Side-chain changes in a minibinder against ORF19

The helical site on ORF19, from Nitrosopumilaceae spindle-shaped virus, mixes nonpolar side chains with acidic and basic ones. A binder has to cover the nonpolar surface while leaving nearby charges with either a partner or access to water.

Target sequence: MAKRGLDIMSLIVHLLNQISQYEVGNIDKLPTVKEYKKLFNSLDFDEIDNFLRGCESHISSVQKTEHLVESQKKDICHNVLVLYKMAKPIATKKMKSRLMGDLKQ

The starting design is a 92-residue minibinder that meets the site with two helices: MKESKKESKKEDKKELIDELEKLIYAIEDWNKLKEKMLNVFEKELGKKGGKPSGKDDPKDRTKRRIEQLKQQIKESKKKIKEIEKIIEELEK

Computed backbone of the complex, before any changes:
């Protein structure tokens, strides 16, 4: 899989769909926490920041979707928050590394 | 059975509001970290002083990073306000 050719919003939707498919029993397992962290670590700072901001935008879009009932909106919001909370510590580490690199220059 | 389903829908609305509030807190926390990094960049820019010396000046990269952080924070604050409005509509 070519990471640089992957649209970040497409990645968000893919991960959410994977969680949804697991929840309804269509797949047997989800990636482990370690596998999610490996994925997020493979993103550079701009990409993982775009991931976090894409999650924010996706929540807004979902909440404005009139065809979804509130239980569906709640489930999507929860899953987005799970992904957000997993990515945020890694994004923090990458931001600090960028800052340290910039200051050395 | 019907009554149980109606109570489940009301509980789902309450749970949705709770999840949206947790998201706001997470975004605010991320913005606070960006603000801390912004302050560090601005202080380091002031310490180095002097004039820009050329087109690949490290101070110009730092200024661009500062502006990027400011814009990202502004956009996320705007998103928080949108989510807060959604919560208000749900609470009607």
């Amino acid at each position: 899989m070519a990471k640089r050719g992957l649209d970040i919003m497409s990645l968000i939707v893919h991960l959410l769909n994977q969680i949804s498919q697991y929840e309804v029993g269509n797949i047997d397992k989800l990636p482990t926490v370690k596998e999610y962290k490996k994925l997020f670590n493979s993103l550079d700072f701009d990409e993982i920041d775009n991931f976090l901001r894409g999650c924010e935008s996706h929540i807004s879009s979902v909440q404005k979707t009139e065809h979804l009932v509130e239980s569906q909106k709640k489930d999507i919001c929860h899953n987005v928050l799970v992904l957000y909370k997993m990515a945020k510590p890694i994004a923090t580490k990458k931001m600090k590394s960028r800052l340290m690199g910039d200051l050395k220059q | 059975m019907k009554e149980s389903k109606k109570e489940s829908k009301k509980e789902d609305k309450k749970e949705l509001i709770d999840e949206l509030e947790k998201l706001i807190y997470a975004i605010e926390d991320w913005n606070k970290l960006k603000e801390k990094m912004l302050n560090v960049f601005e202080k380091e820019l002031g310490k180095k002083g002097g004039k820009p010396s050329g087109k690949d000046d490290p101070k110009d990269r730092t200024k661009r990073r500062i502006e990027q952080l400011k814009q990202q924070i502004k956009e996320s604050k705007k998103k928080i306000k949108e989510i807060e409005k959604i919560i208000e509509e749900l609470e009607k």

All structures and effects on binding described here are computed predictions, not measurements. Every mutation is in the binder, and each trial is compared with the best design so far, called the parent.

Trial 1 combines Lys13Tyr and Ile83Tyr, and the design ranks about level with the parent. On the first helix, Tyr13 lies against target Glu70, as the lysine does. On the second, Tyr83 keeps the contact with target Ile59 and adds a hydrogen bond to the backbone of target Glu56. The two rings largely repeat existing contacts, and neither is kept.

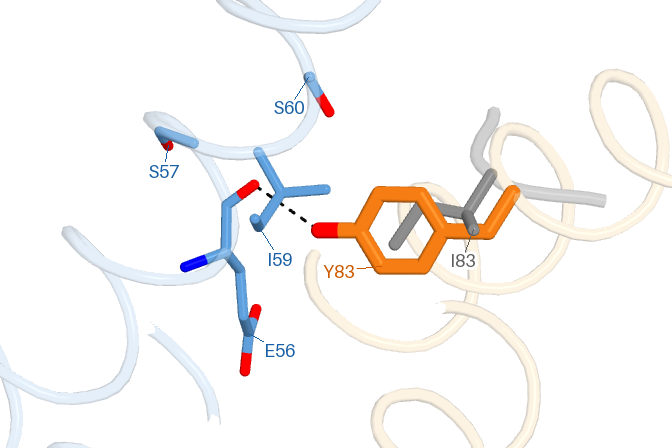
Ile83Tyr is shown near target Glu56, Ile59 and Ser60, with the old side chain gray, the new one orange and target residues blue. These views use one predicted model apiece and draw its polar contacts as dashes; the text counts only contacts that most of the models share.

In trial 2, Leu16Gln leaves predicted affinity about the same. The first-helix leucine touches target Gln63, Glu70, Lys73 and Lys74, whereas glutamine rests on Lys74 and hydrogen bonds to Gln63. Binder Asp12 also gains a salt bridge to target Lys74. New polar contacts may offset the lost packing, and the parent stands.

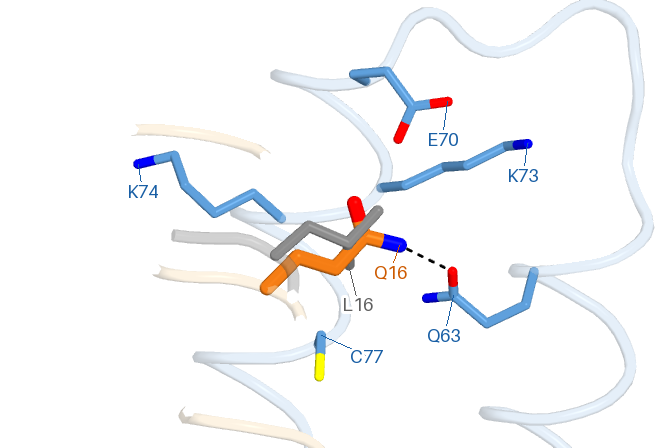
Leu16Gln is shown with target Gln63, Glu70, Lys73 and Lys74.

Trial 3 tests Glu19Leu, with no clear change in rank. This first-helix glutamate lies against target His78, and leucine extends the contact to target Lys74 and Cys77. The wider nonpolar contact brings no evident benefit, so the glutamate stays.

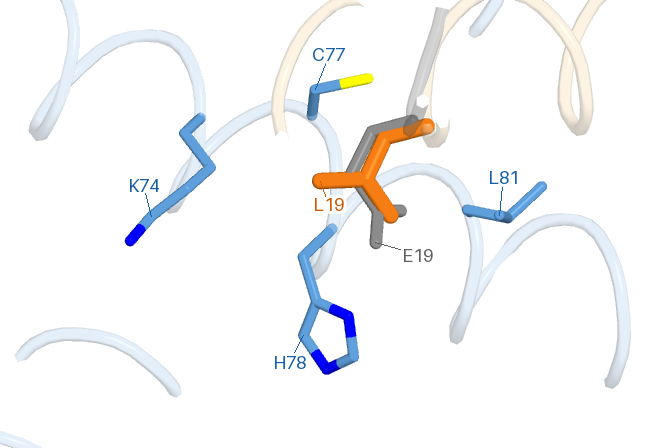
Glu19Leu is shown with target Lys74, Cys77, His78 and Leu81.

Glu44Leu, in trial 4, is expected to enhance affinity. Position 44 lies toward the end of the first helix and meets target Leu103 both before and after the mutation. A likely explanation is that leucine covers this nonpolar neighbor without the cost of drawing a carboxylate away from water. Elsewhere, binder Phe41 gains a contact with target Met100, and binder Glu19 a hydrogen bond to target His78. This design becomes the parent.

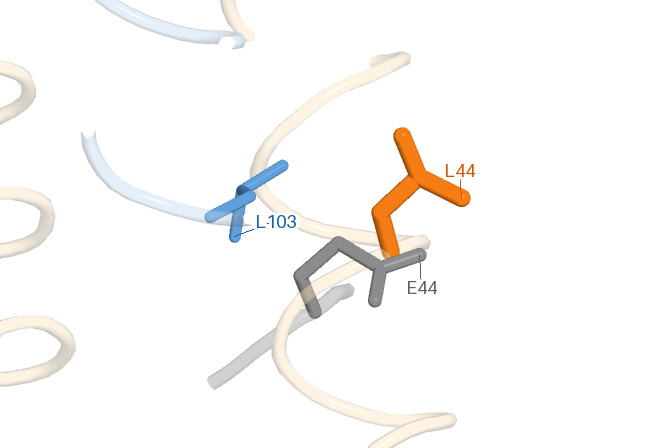
Glu44Leu is shown beside target Leu103.

Trial 5 introduces Lys79Asn, and the design ranks higher. Both side chains lie against target Glu56 and Ser57 from the second helix, but the shorter asparagine also hydrogen bonds to Glu56. Along the same helix, binder Gln68 gains hydrogen bonds to target Asp46 and Arg98, and binder Gln72 regains its starting bond to target Asp49. The compact amide may seat this helix better than a long, flexible lysine does. Asn79 is carried forward with Leu44.

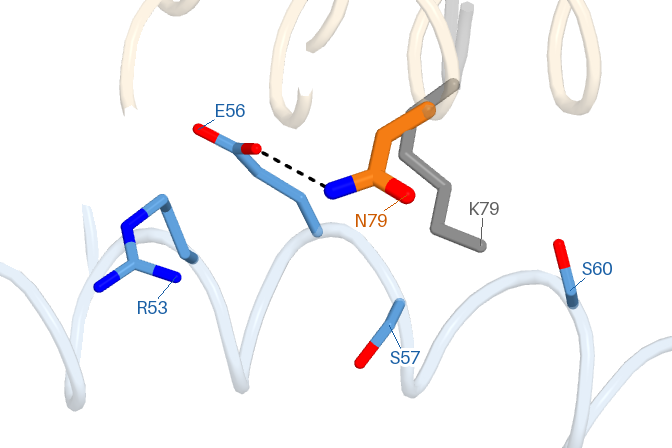
Lys79Asn is shown with target Arg53, Glu56, Ser57 and Ser60.

In trial 6, Ala26Asn makes little difference to the ranking. Alanine, midway along the first helix, touches target Tyr84. Asparagine keeps that contact, reaches target Lys85 and hydrogen bonds to target Lys88. A bond to a well-hydrated lysine may only replace bonds to water. The mutation is set aside.

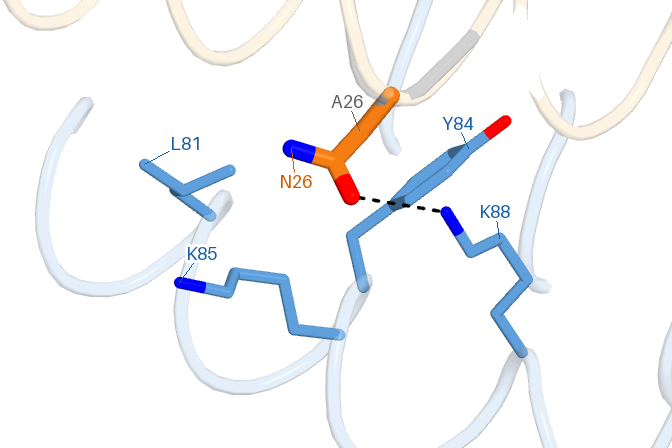
Ala26Asn is shown with target Tyr84, Lys85 and Lys88.

Trial 7 makes the charge reversal Lys22Glu, which is expected to leave affinity much as it is. The first-helix side chain still rests on target Leu81 and now forms a salt bridge with target Lys85. Surface ion pairs often yield little net energy, which may be the case here. The parent retains Lys22.

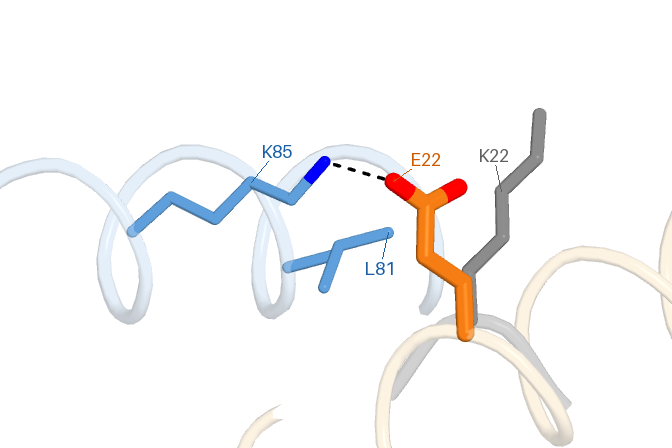
Lys22Glu is shown with target Leu81 and Lys85.

Trial 8 pairs Glu19Leu with Leu44Ile and ranks alongside the parent. Leu19 gives up the glutamate's hydrogen bond to target His78 and adds a contact with target Cys77, while Ile44 stays against target Leu103. Since Glu19Leu alone is neutral in trial 3, position 44 probably accepts either aliphatic side chain. Neither mutation is adopted.

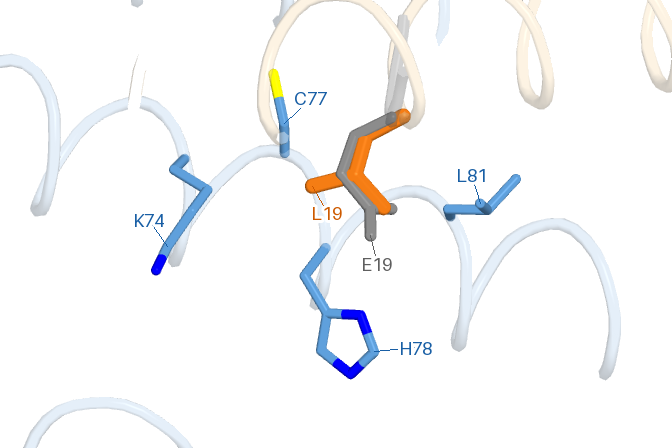
Glu19Leu is shown near target Lys74, Cys77, His78 and Leu81.

With Ile83His in trial 9, predicted affinity is essentially unchanged. Histidine preserves the contact with target Ile59 and also touches target Glu56, hydrogen bonding to its backbone. As with tyrosine in trial 1, that bond comes with no clear advantage, and Ile83 remains.

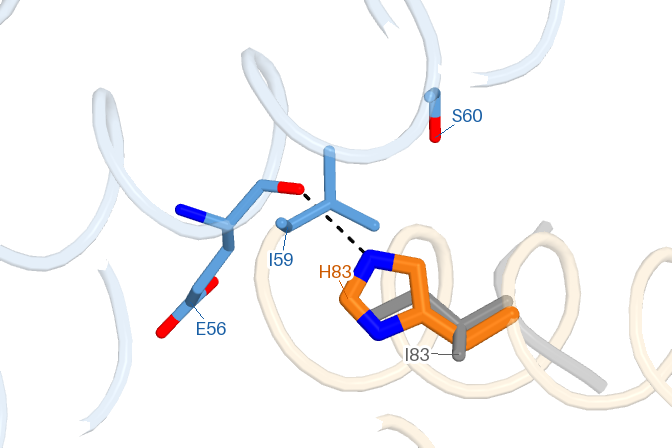
Ile83His is shown with target Glu56, Ile59 and Ser60.

Trial 10, Gln72Ala, also ranks about the same as the parent. Alanine on the second helix still touches target Arg53 but loses the packing and hydrogen bond with target Asp49. Binder Gln68 loses its bonds to target Asp46 and Arg98 as well. These are the bonds that appear in trial 5, so their loss suggests that the gain from Asn79 does not depend on them. Gln72 is retained.

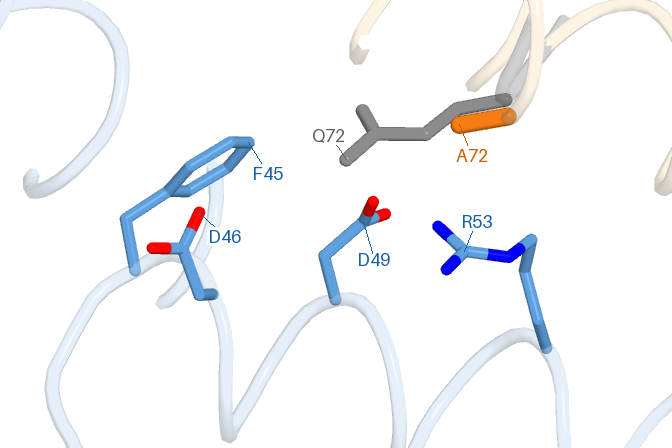
Gln72Ala is shown with target Asp46, Asp49 and Arg53.

In trial 11, Glu19Ile and Phe41Tyr together are expected to enhance affinity. Ile19 trades the glutamate's contact with target Lys74 and hydrogen bond to target His78 for packing across target Cys77, His78 and Leu81. Next to it, binder Leu20 gains contacts with target Ile59 and Cys77. Farther along the first helix, Tyr41 stays on target Leu99, leaves target Leu103 and hydrogen bonds to target Asp102.

Isoleucine may fit the nonpolar patch better than leucine, which does not reach target Leu81 in trials 3 and 8. Tyrosine, with its ring and hydroxyl, plausibly suits a spot where a leucine and an aspartate lie side by side. Neither mutation is tested alone, so the gain belongs to the pair, and both enter the parent.

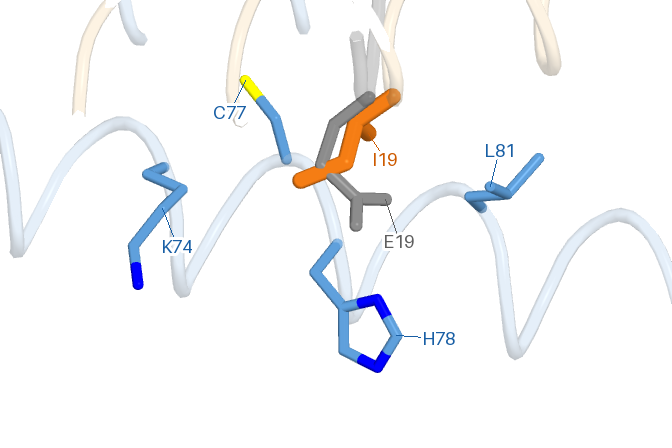
Glu19Ile is shown with target Lys74, Cys77, His78 and Leu81.

Trial 12 combines Tyr25Lys and Ile83His without shifting the rank appreciably. Neither side chain at first-helix position 25 makes a lasting contact with the target, and His83 again bonds to the backbone of target Glu56. Target Lys88 gains a hydrogen bond to the backbone of binder Ala26 but loses its salt bridge with binder Asp29. Gains and losses may balance, and the pair is not kept.

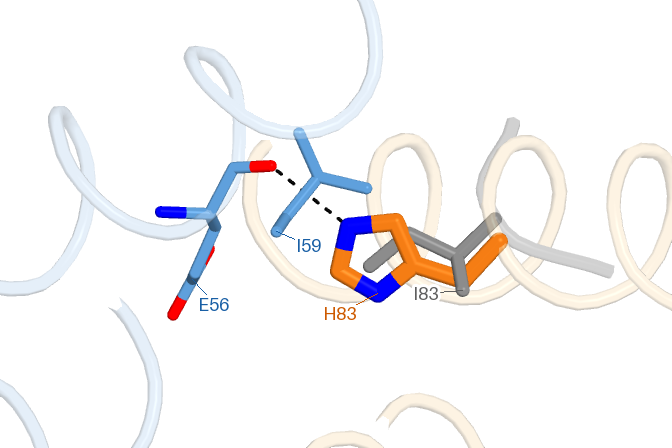
Ile83His is shown beside target Glu56 and Ile59.

Trial 13 applies Ile83His alone to the same parent, and the two rank about equally. The backbone bond to target Glu56 returns, while binder Leu20 loses contact with target Cys77 and binder Ile86 with target Ile59. Histidine again appears merely tolerated, which suggests that Tyr25Lys also has little effect in trial 12. The parent is unchanged.

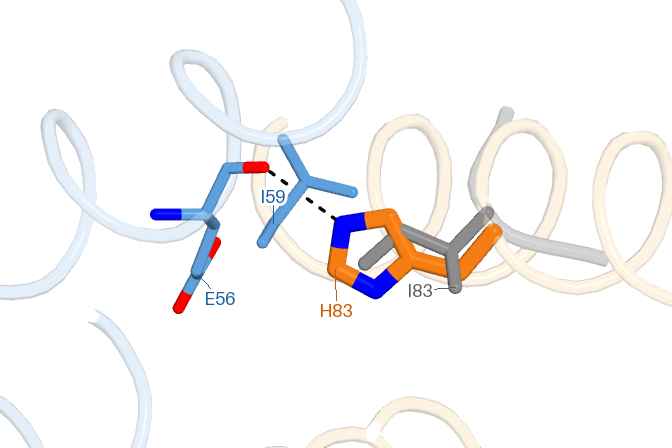
Ile83His is shown with target Glu56 and Ile59.

In trial 14, Ala26Glu with Glu75Gln is expected to have little effect on affinity. Glu26 lies against target Tyr84 and Lys85, forms a salt bridge with target Lys88 and bonds to that lysine through its own backbone. On the second helix, Gln75 still touches target Arg53 but cannot maintain the glutamate's salt bridge to it. The changes may cancel, or each may matter little. Neither is carried forward.

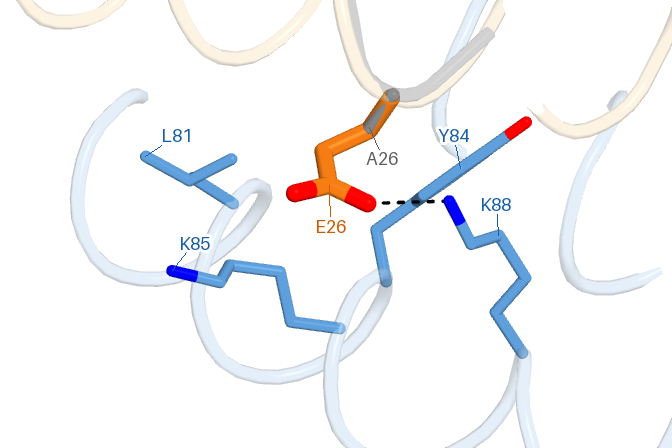
Ala26Glu is shown with target Tyr84, Lys85 and Lys88.

Pro58Arg, in trial 15, leaves the ranking about where it is. In the parent, this proline early in the second helix has no consistent target contact. Arginine reaches Gln105 at the target's C terminus and bonds to its backbone, but binder Arg61 loses its own bond to that residue. One arginine seems simply to replace another, and Pro58 stays.

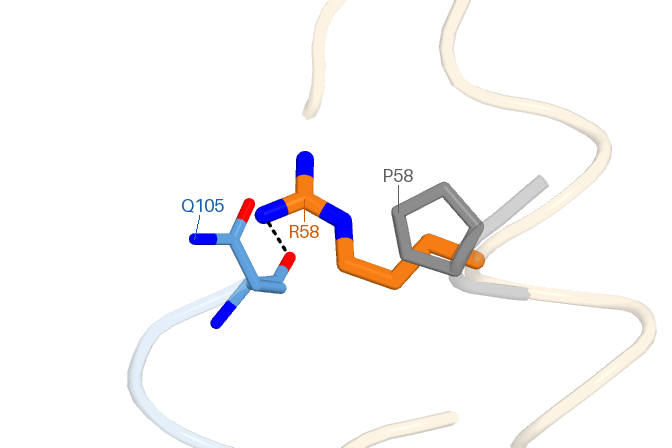
Pro58Arg is shown beside target Gln105.

Trial 16 joins Ala26Asn to Trp30Leu, and the design ranks close to the parent. Asn26 again hydrogen bonds to target Lys88. The first-helix tryptophan sits among target Phe45, Leu52, Lys88, Ala91, Thr92 and Met95 and bonds to target Asp49, whereas the smaller leucine only grazes this region. The contacts do not explain why losing so much packing is tolerated. The parent is retained.

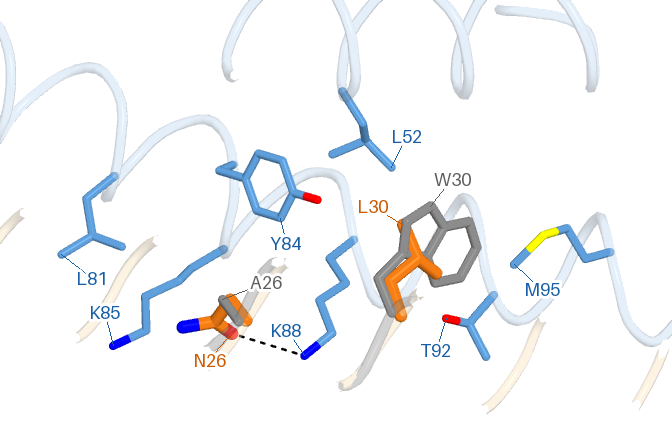
Trp30Leu and Ala26Asn are shown with target Leu52, Tyr84, Lys88, Thr92 and Met95.

The best design overall comes from trial 11 and carries Glu19Ile, Phe41Tyr, Glu44Leu and Lys79Asn. It ranks far higher than the starting design, and its interface is predicted with confidence.

Final sequence: MKESKKESKKEDKKELIDILEKLIYAIEDWNKLKEKMLNVYEKLLGKKGGKPSGKDDPKDRTKRRIEQLKQQIKESKKNIKEIEKIIEELEK

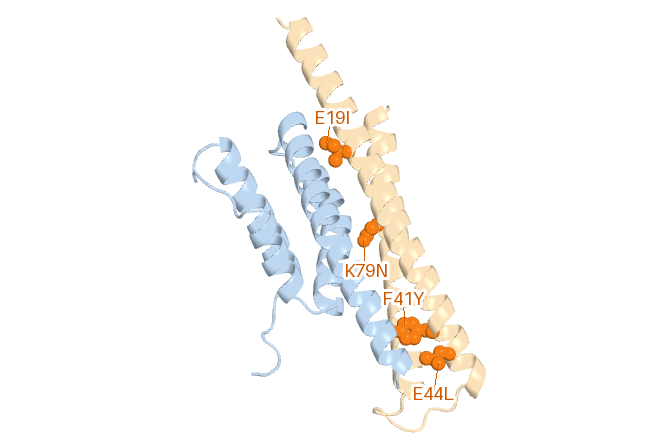
The final complex is shown with the target pale blue, the binder pale orange and the side chains that differ from the start as orange spheres.

Against ORF19, the predictions favor a largely nonpolar face along the binder's first helix. Binder Ile19, Leu20 and Leu23 cover the patch around target Ile59, Cys77 and Leu81. Binder Trp30, Leu33, Met37 and Val40 continue across target Thr92, Met95 and Leu99, although leucine is tolerated at position 30 alongside Asn26. At position 44, facing target Leu103, an aliphatic side chain is preferred to glutamate. Isoleucine at 19 and tyrosine at 41, the latter bonded to target Asp102, are favored as a pair. On the more polar second helix, the predictions favor a short amide at 79 that bonds to target Glu56, while position 83 can cover target Ile59 with isoleucine, histidine or tyrosine.

No trial is expected to reduce affinity clearly, so the evidence on what to avoid rests on the replaced residues, chiefly glutamate at 44 and lysine at 79. The predictions also give little reason to add polar contacts for their own sake, since new hydrogen bonds or salt bridges from binder positions 16, 22, 26, 58 and 83 all come with about the same predicted affinity.